The target is a DUF1643 domain-containing protein from Myxococcaceae, with the sequence: MPSLHSGPSLAMSLFQLPPGRRSFLFKAGKVKVLAARDCFAPHTRNGPHRYYLDYIFGGASAGQDDGTERILMACGCNPATATRHGSDKTVSKLVNVARQWGYTRLLMANVFSYCDKNPANLKAPGLVLWDRHTDRFLKTMVANAQAFLCCWGAPAVDLNANRCAEIEAMLRATRKPLFCLGYLQSADIPKHPRRLKYPAAQVPF

The starting design is a 68-residue minibinder, with the sequence: MIDVKKAIKELKKIEDEISYELNEIAEREDLSDKEVDGIFAIISEAHYIYENAKAILEELEKLQKALA

In silico complex, binder last:
């Protein structure tokens, strides 16, 4: 099916088409979200997983929207409460940062896809924190983003440092720009946006 | 008058059945990426259809109480 026209450029990918009609849906902080999608899978066996969140908010200034999408993929620790119907504190901060840096769309990914408001709960034994679908959707988001913002923080590294390293290697292999919000002291751990102050520096990662 | 609590319960049962069956199918390793994307799209949409319907029914319940 993808090769019906003798070329992969005509194949449709999950993120290559914008969401439907763009209108004001809700705010992420002070930024108007114009279109939103997500993939929330409430698993009875493996608990709730959110494999992606996709917010389109447009350019920073009225009249500066040239119709070109500029997509940032941010990678945090794990999903909390943001959905296609409303943001949360962390995602709102990342939308503000992305817009400040000139992006028009945020793909929100995480090291772990297991949803919980409190990252400390991910330490419970027997949880499935990510699966092959997490990685499949991550690869698709990575292919569609122009740049990456790594912001998973110490909790993600404490939970599984090898997992964080796998994701970092995946992002670096693309040779696309990698950024963070700064580093935790004496380590290569990218800061989580929990205590972010504006304006945020776009730090090379 | 609509029995709002009963309607929400019936809708939740349907959403749970859809989610359970499709999550089992999504674990098959012989599916293409496009098929998996479609399965998770249905799982996610079924959840939000239920949530939206529930919100509408809760507003209807408030209206029915106000008009009674």
């Amino acid at each position: 099916m993808p090769s019906l026209h003798s070329g992969p450029s005509l194949a449709m990918s999950l993120f290559q088409l914008p969401p439907g009609r763009r209108s004001f849906l809700f705010k992420a902080g002070k930024v108007k979200v114009l279109a939103a999608r997500d993939c929330f899978a409430p698993h009875t066996r493996n608990g709730p997983h959110r494999y992606y969140l996709d917010y389109i908010f447009g350019g920073a200034s009225a009249g500066q929207d040239d119709g070109t999408e500029r997509i940032l993929m941010a990678c945090g620790c794990n999903p909390a409460t943001a959905t296609r119907h409303g943001s949360d504190k962390t995602v709102s901060k990342l939308v503000n940062v992305a817009r400040q840096w000139g992006y028009t769309r945020l793909l929100m990914a995480n090291v772990f896809s297991y949803c919980d408001k409190n990252p400390a709960n991910l330490k419970a034994p027997g949880l499935v924190l990510w699966d092959r679908h997490t990685d499949r959707f991550l690869k698709t988001m990575v292919a569609n983003a122009q740049a990456f913002l790594c912001c998973w923080g110490a909790p993600a590294v404490d939970l599984n440092a090898n997992r964080c390293a796998e994701i970092e290697a995946m992002l670096r292999a693309t040779r696309k720009p990698l950024f963070c919000l700064g580093y935790l002291q004496s380590a290569d751990i990218p800061k989580h946006p929990r205590r972010l102050k504006y304006p945020a520096a776009q730090v090379p990662f | 008058m609509i029995d709002v609590k009963k309607a929400i319960k019936e809708l939740k049962k349907i959403e749970d059945e859809i989610s359970y069956e499709l999550n089992e199918i999504a674990e098959r390793e012989d599916l293409s990426d496009k098929e998996v994307d479609g399965i998770f799209a249905i799982i996610s949409e079924a959840h939000y259809i239920y949530e939206n319907a529930k919100a509408i029914l809760e507003e209807l319940e408030k209206l029915q109480k106000a008009l009674a």

The site spans several parts of the target. Helices contribute L10, A11, L14, R132, H133, R136, F137 and T140, strands contribute D38 to A41 and Y51, and loops contribute P42 to N46 and T83 to H85. The binder has two helices joined by a loop. All structures and binding outcomes described here are computational predictions, not measurements. Each variant is made from, and compared with, the best design so far, called the template.

The first variant combines E24P in helix 1 with S44D in helix 2 and is expected to reduce affinity. Neither it nor the starting design can be placed reliably on the target, so contacts offer no explanation. Proline tends to disrupt helices, but its effect cannot be separated from that of the new aspartate.

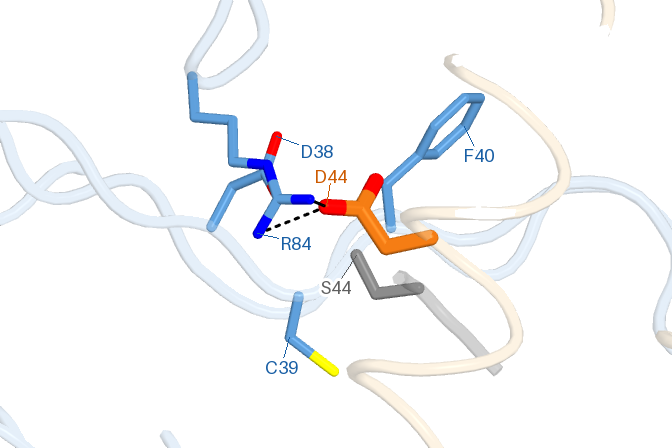
Binder mutation S44D near target D38, C39, F40 and R84, with the old side chain in gray, the new one in orange and target residues in blue. Only one of the repeated predictions is pictured each time, with dashes for its possible hydrogen bonds; some don't hold up in repeat predictions, and the text doesn't count them.

F40K, in helix 2, is also predicted to reduce affinity. The binding geometry remains uncertain, although exchanging an aromatic ring for a charged side chain plausibly removes a surface that could be buried against the target.

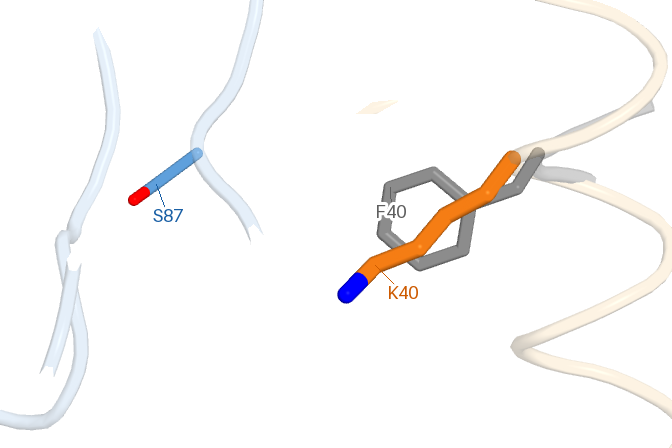
Binder mutation F40K near target S87, with the old binder superimposed on the new pose.

With N23D in helix 1, expected affinity is essentially unchanged. The mutation adds a negative charge while preserving side-chain size, and the binder still has no well-defined position on the target.

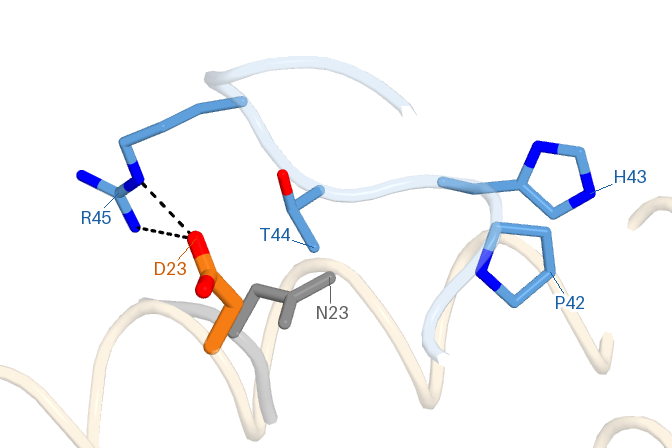
Binder mutation N23D with target P42, H43, T44 and R45.

Pairing E24W in helix 1 with S44I in helix 2 is expected to reduce affinity. Both mutations replace polar side chains with hydrophobic ones, but there is no dependable complex from which to read a cause. The starting design remains the template.

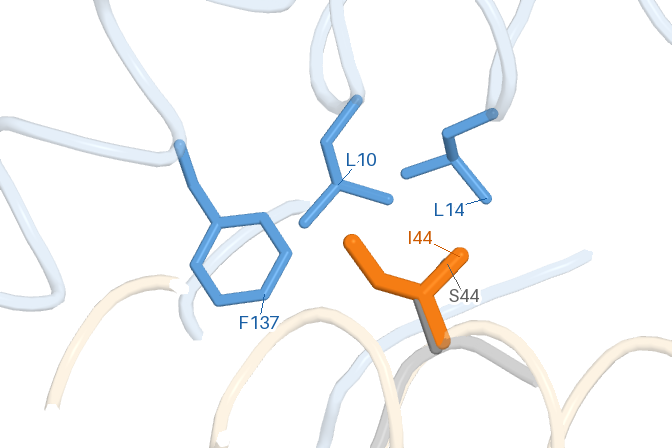
Binder mutation S44I near target L10, L14 and F137, with the old binder superimposed on the new pose.

D37F, in helix 2, is expected to enhance affinity greatly. The binder now adopts a defined position, in which its F37 rests against target L14, R136, F137 and T140. The leucine and phenylalanine, together with the nonpolar parts of the arginine and threonine, offer a surface suited to an aromatic ring, whereas an aspartate would be costly to bury there. The new ring probably anchors helix 2, and this variant becomes the template.

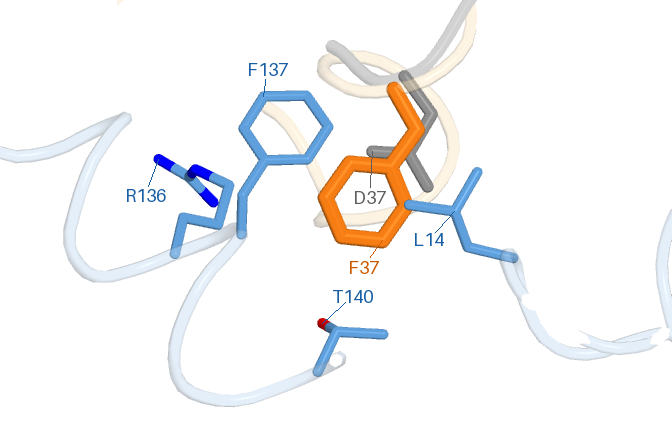
Binder mutation D37F with target L14, R136, F137 and T140.

Further along helix 2, Y48I is predicted to reduce affinity sharply. The tyrosine lies against target D38, R84 and H85 and forms a hydrogen bond to D38. Isoleucine retains only the contact with R84, and binder S44 also loses its packing against target C39. This polar patch appears to suit the reach and hydroxyl group of tyrosine, neither of which isoleucine supplies.

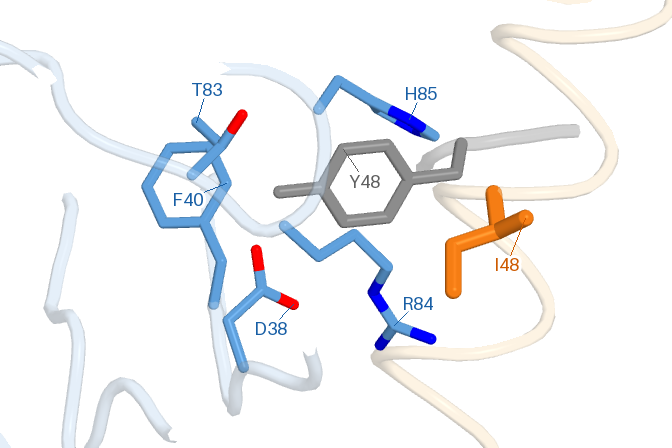
Binder mutation Y48I with target D38, F40, T83, R84 and H85.

K34I, near the start of helix 2, leaves predicted affinity about where it was. The lysine contacts target L10, while the isoleucine contacts the neighboring A11. One nonpolar contact seems simply to replace another, and the mutation is not retained.

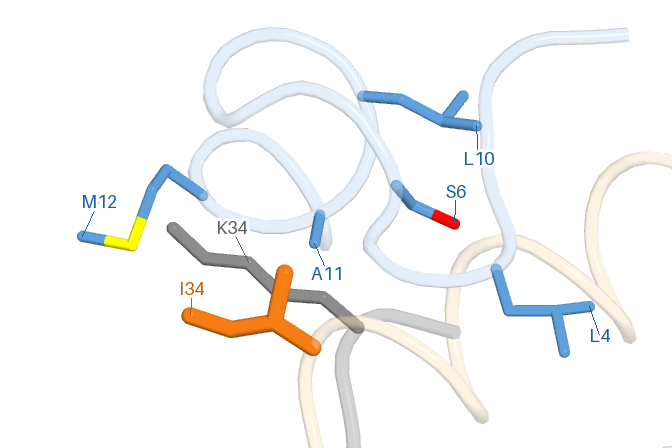
Binder mutation K34I with target L4, S6, L10, A11 and M12.

Together, E15K in helix 1 and K34E in helix 2 are expected to enhance affinity. Binder E15 only grazes target P42 and H43, and the lysine replacing it has no persistent partner. Binder position 34 again shifts from target L10 to A11, and binder K12 loses a hydrogen bond to target H43. These contacts do not explain the gain. The redistribution of charge may help, but neither mutation can be credited alone. Both join D37F in the template.

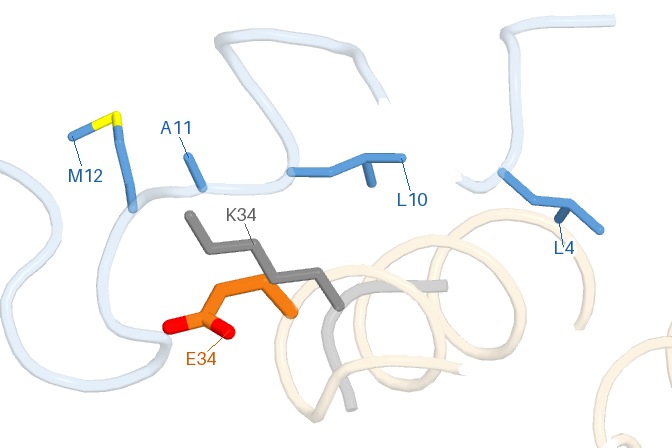
Binder mutation K34E with target L4, L10, A11 and M12.

For L31E in the loop combined with F37V in helix 2, a large reduction in affinity is expected. Valine keeps contact with target F137 and picks up A11, but gives up L14, R136 and T140. Binder L31 has only a marginal contact with target R136, and the glutamate makes no lasting one. Elsewhere, binder D33 and S44 lose their packing against target R136 and C39, respectively, while binder E27 gains contact with target R45. Valine is probably too small to replace the aromatic anchor, though a charge in place of the loop leucine may also contribute.

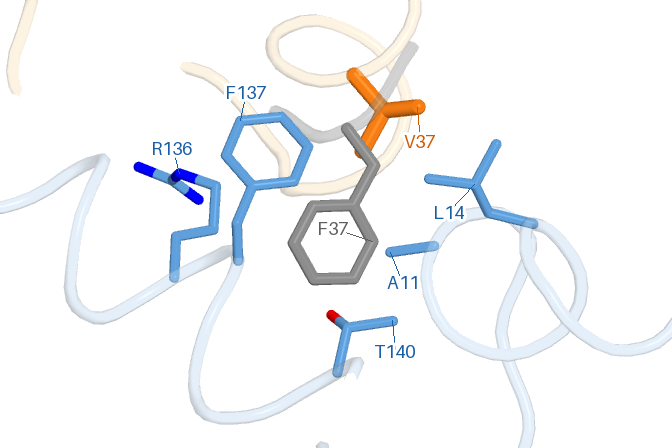
Binder mutation F37V with target A11, L14, R136, F137 and T140.

N23S, in helix 1, is predicted to enhance affinity. Serine preserves the asparagine's contact with target T44 and adds a hydrogen bond to the backbone of target R45. Binder Y20 also settles against target H43, T44 and R45, although binder F40 loses contact with target A41. The shorter side chain may let helix 1 fit this loop more closely. The earlier N23D, made on a different template, neither shortens the side chain nor supplies a hydrogen-bond donor. N23S is carried forward.

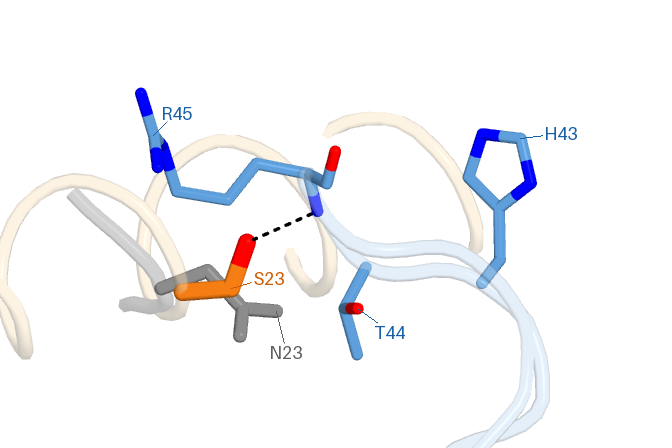
Binder mutation N23S with target H43, T44 and R45.

The helix 2 mutation H47V is expected to reduce affinity. Valine touches the same target residues as histidine, F40 and P42, and the differences appear on helix 1. Binder S19 gains contact with target P42 and H43, including a hydrogen bond to the H43 backbone. Meanwhile, target R45 loses its backbone hydrogen bond with binder S23 and its packing with binder E24 and E27. The smaller, branched side chain may shift the binder so that it holds R45 less well.

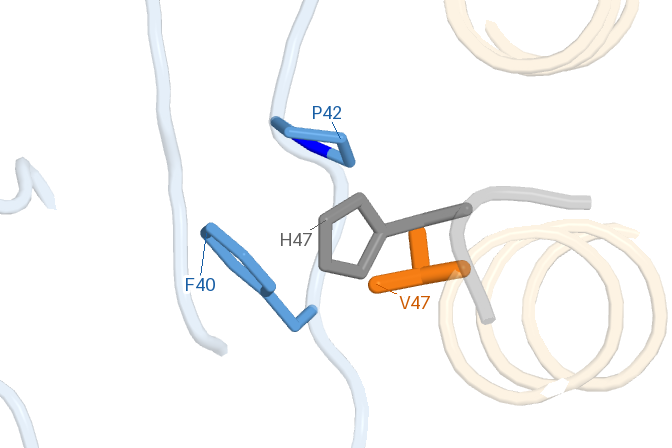
Binder mutation H47V with target F40 and P42.

A variant carrying E24V and E27R, both in helix 1, is expected to reduce affinity substantially. In the template, both glutamates lie against target R45, and E27 also forms a salt bridge with target R132 and a hydrogen bond to target H133. After mutation, V24 has no stable contact and R27 keeps only a backbone hydrogen bond to R132. Binder Y20 and S23 also lose some of their packing on the target loop, while binder F37 and F40 gain contact with target T140 and A41, respectively. Removing acidic groups and adding a positive charge beside target arginines is a likely cause, but the share of each mutation is unresolved.

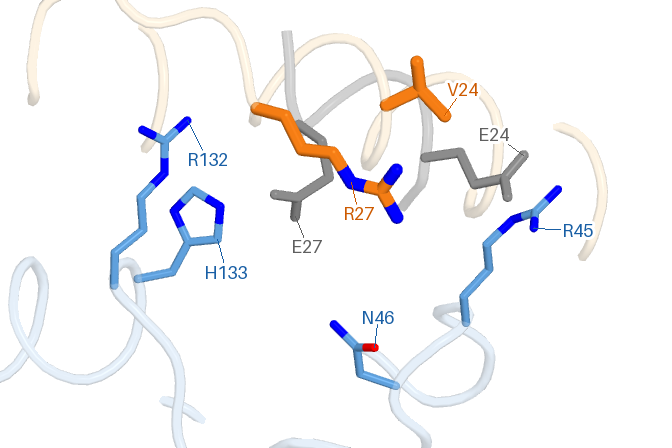
Binder mutations E24V and E27R with target R45, N46, R132 and H133.

In the binder's loop, E29D has no appreciable effect on predicted affinity. The glutamate only brushes target R132, whereas the aspartate forms a salt bridge with it. That pairing may add little because binder E27 already engages the same arginine. The template keeps E29.

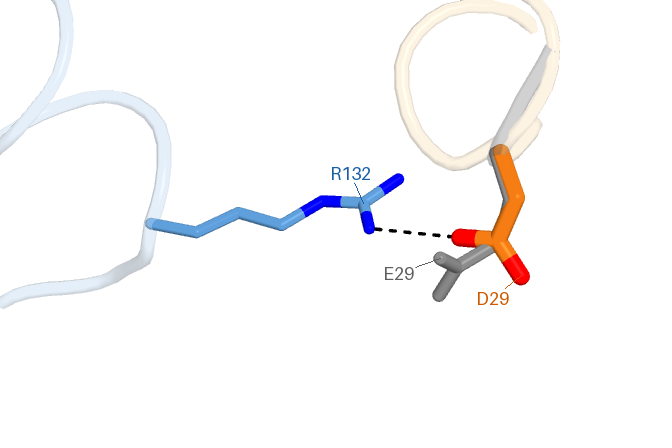
Binder mutation E29D with target R132.

K15I and D16E, made together in helix 1, are expected to leave affinity much the same. Position 15 goes from a glancing contact with target P42 to no consistent contact, and either acidic residue at position 16 rests against target H43. That histidine gains binder S19 as a partner and loses binder Y20, which suggests a roughly even exchange. Neither mutation is kept.

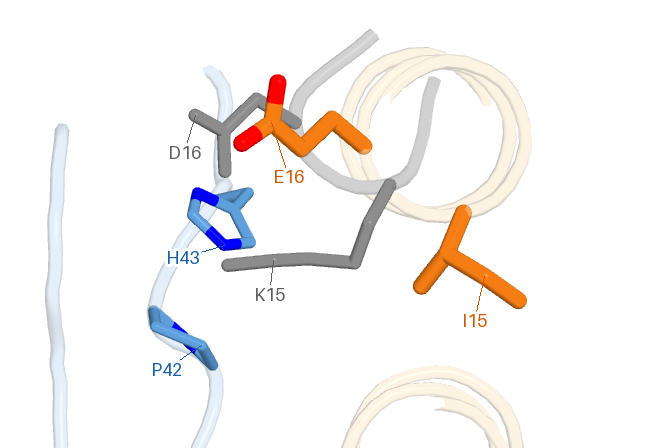
Binder mutations K15I and D16E with target P42 and H43.

F40N, in helix 2, is predicted to reduce affinity severely. The template's phenylalanine sits among target C39, Y51, H133 and F137, and with asparagine the binder can no longer be placed reliably. A small polar amide is presumably a poor match for this largely aromatic pocket. The earlier F40K result is consistent with the same need for a large hydrophobic side chain.

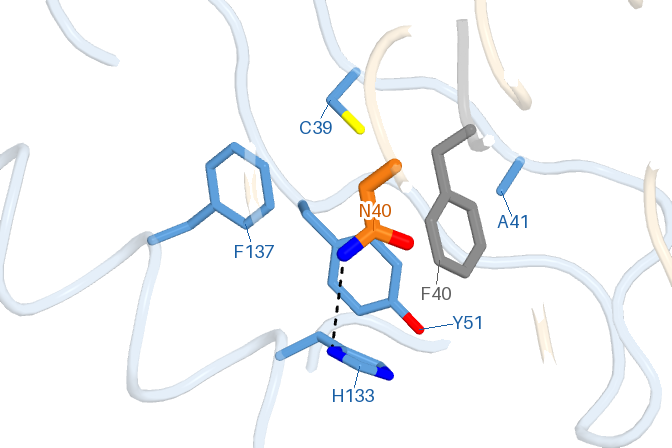
Binder mutation F40N with target C39, A41, Y51, H133 and F137.

With A26F in helix 1, expected affinity is greatly reduced. The alanine makes only slight contact with target R132 and H133, and the phenylalanine variant has no well-defined binding position. There may be too little room for a ring, either against the target or between the binder's own helices.

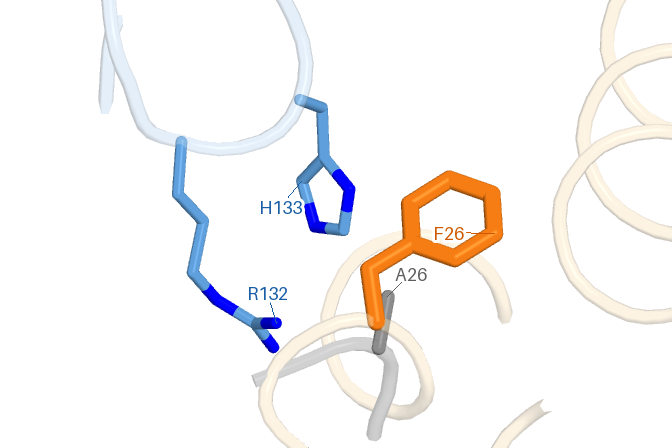
Binder mutation A26F with target R132 and H133.

The best design overall carries E15K, N23S, K34E and D37F. Its interface is predicted with confidence, and its expected affinity is far higher than that of the starting design. Its sequence is: MIDVKKAIKELKKIKDEISYELSEIAEREDLSDEEVFGIFAIISEAHYIYENAKAILEELEKLQKALA

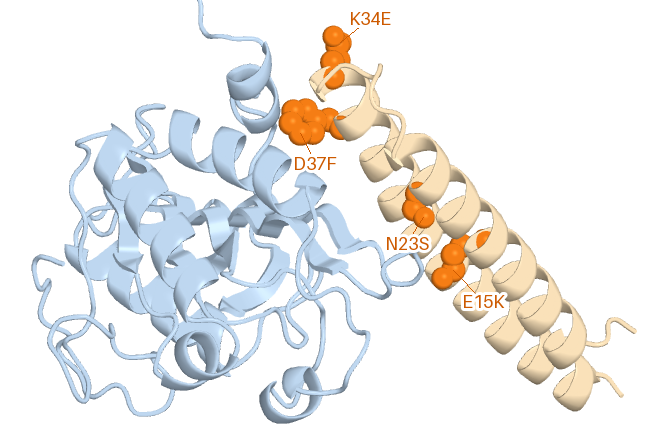
The final complex, with the target in pale blue, the binder in pale orange and the side chains that differ from the starting design as orange spheres.

The predictions favor a binder that presents aromatic side chains along helix 2. Binder F37 covers target L14, R136 and F137, binder F40 occupies the pocket of target C39, Y51, H133 and F137, and binder Y48 combines packing against target R84 and H85 with a hydrogen bond to target D38. Between these anchors, binder S44 forms hydrogen bonds with target R84 and the backbone of target F40, and histidine is preferred to valine at binder position 47.

On helix 1, the predictions favor a small hydrogen-bonding residue at position 23, accompanied by Y20 against the target's H43 to R45 loop, and alanine over a bulky ring at position 26. Acidic binder residues complement the target's arginines: E24 lies against R45, while E27, D33 and E45 pair with R132, R136 and R84, respectively. Binder positions 15, 16, 29 and 34 tolerate the changes tried, with K15 and E34 favored as a pair. The changes to avoid, on these predictions, are smaller or polar replacements for the aromatic anchors, added bulk at position 26, and the combined loss of the glutamates at positions 24 and 27.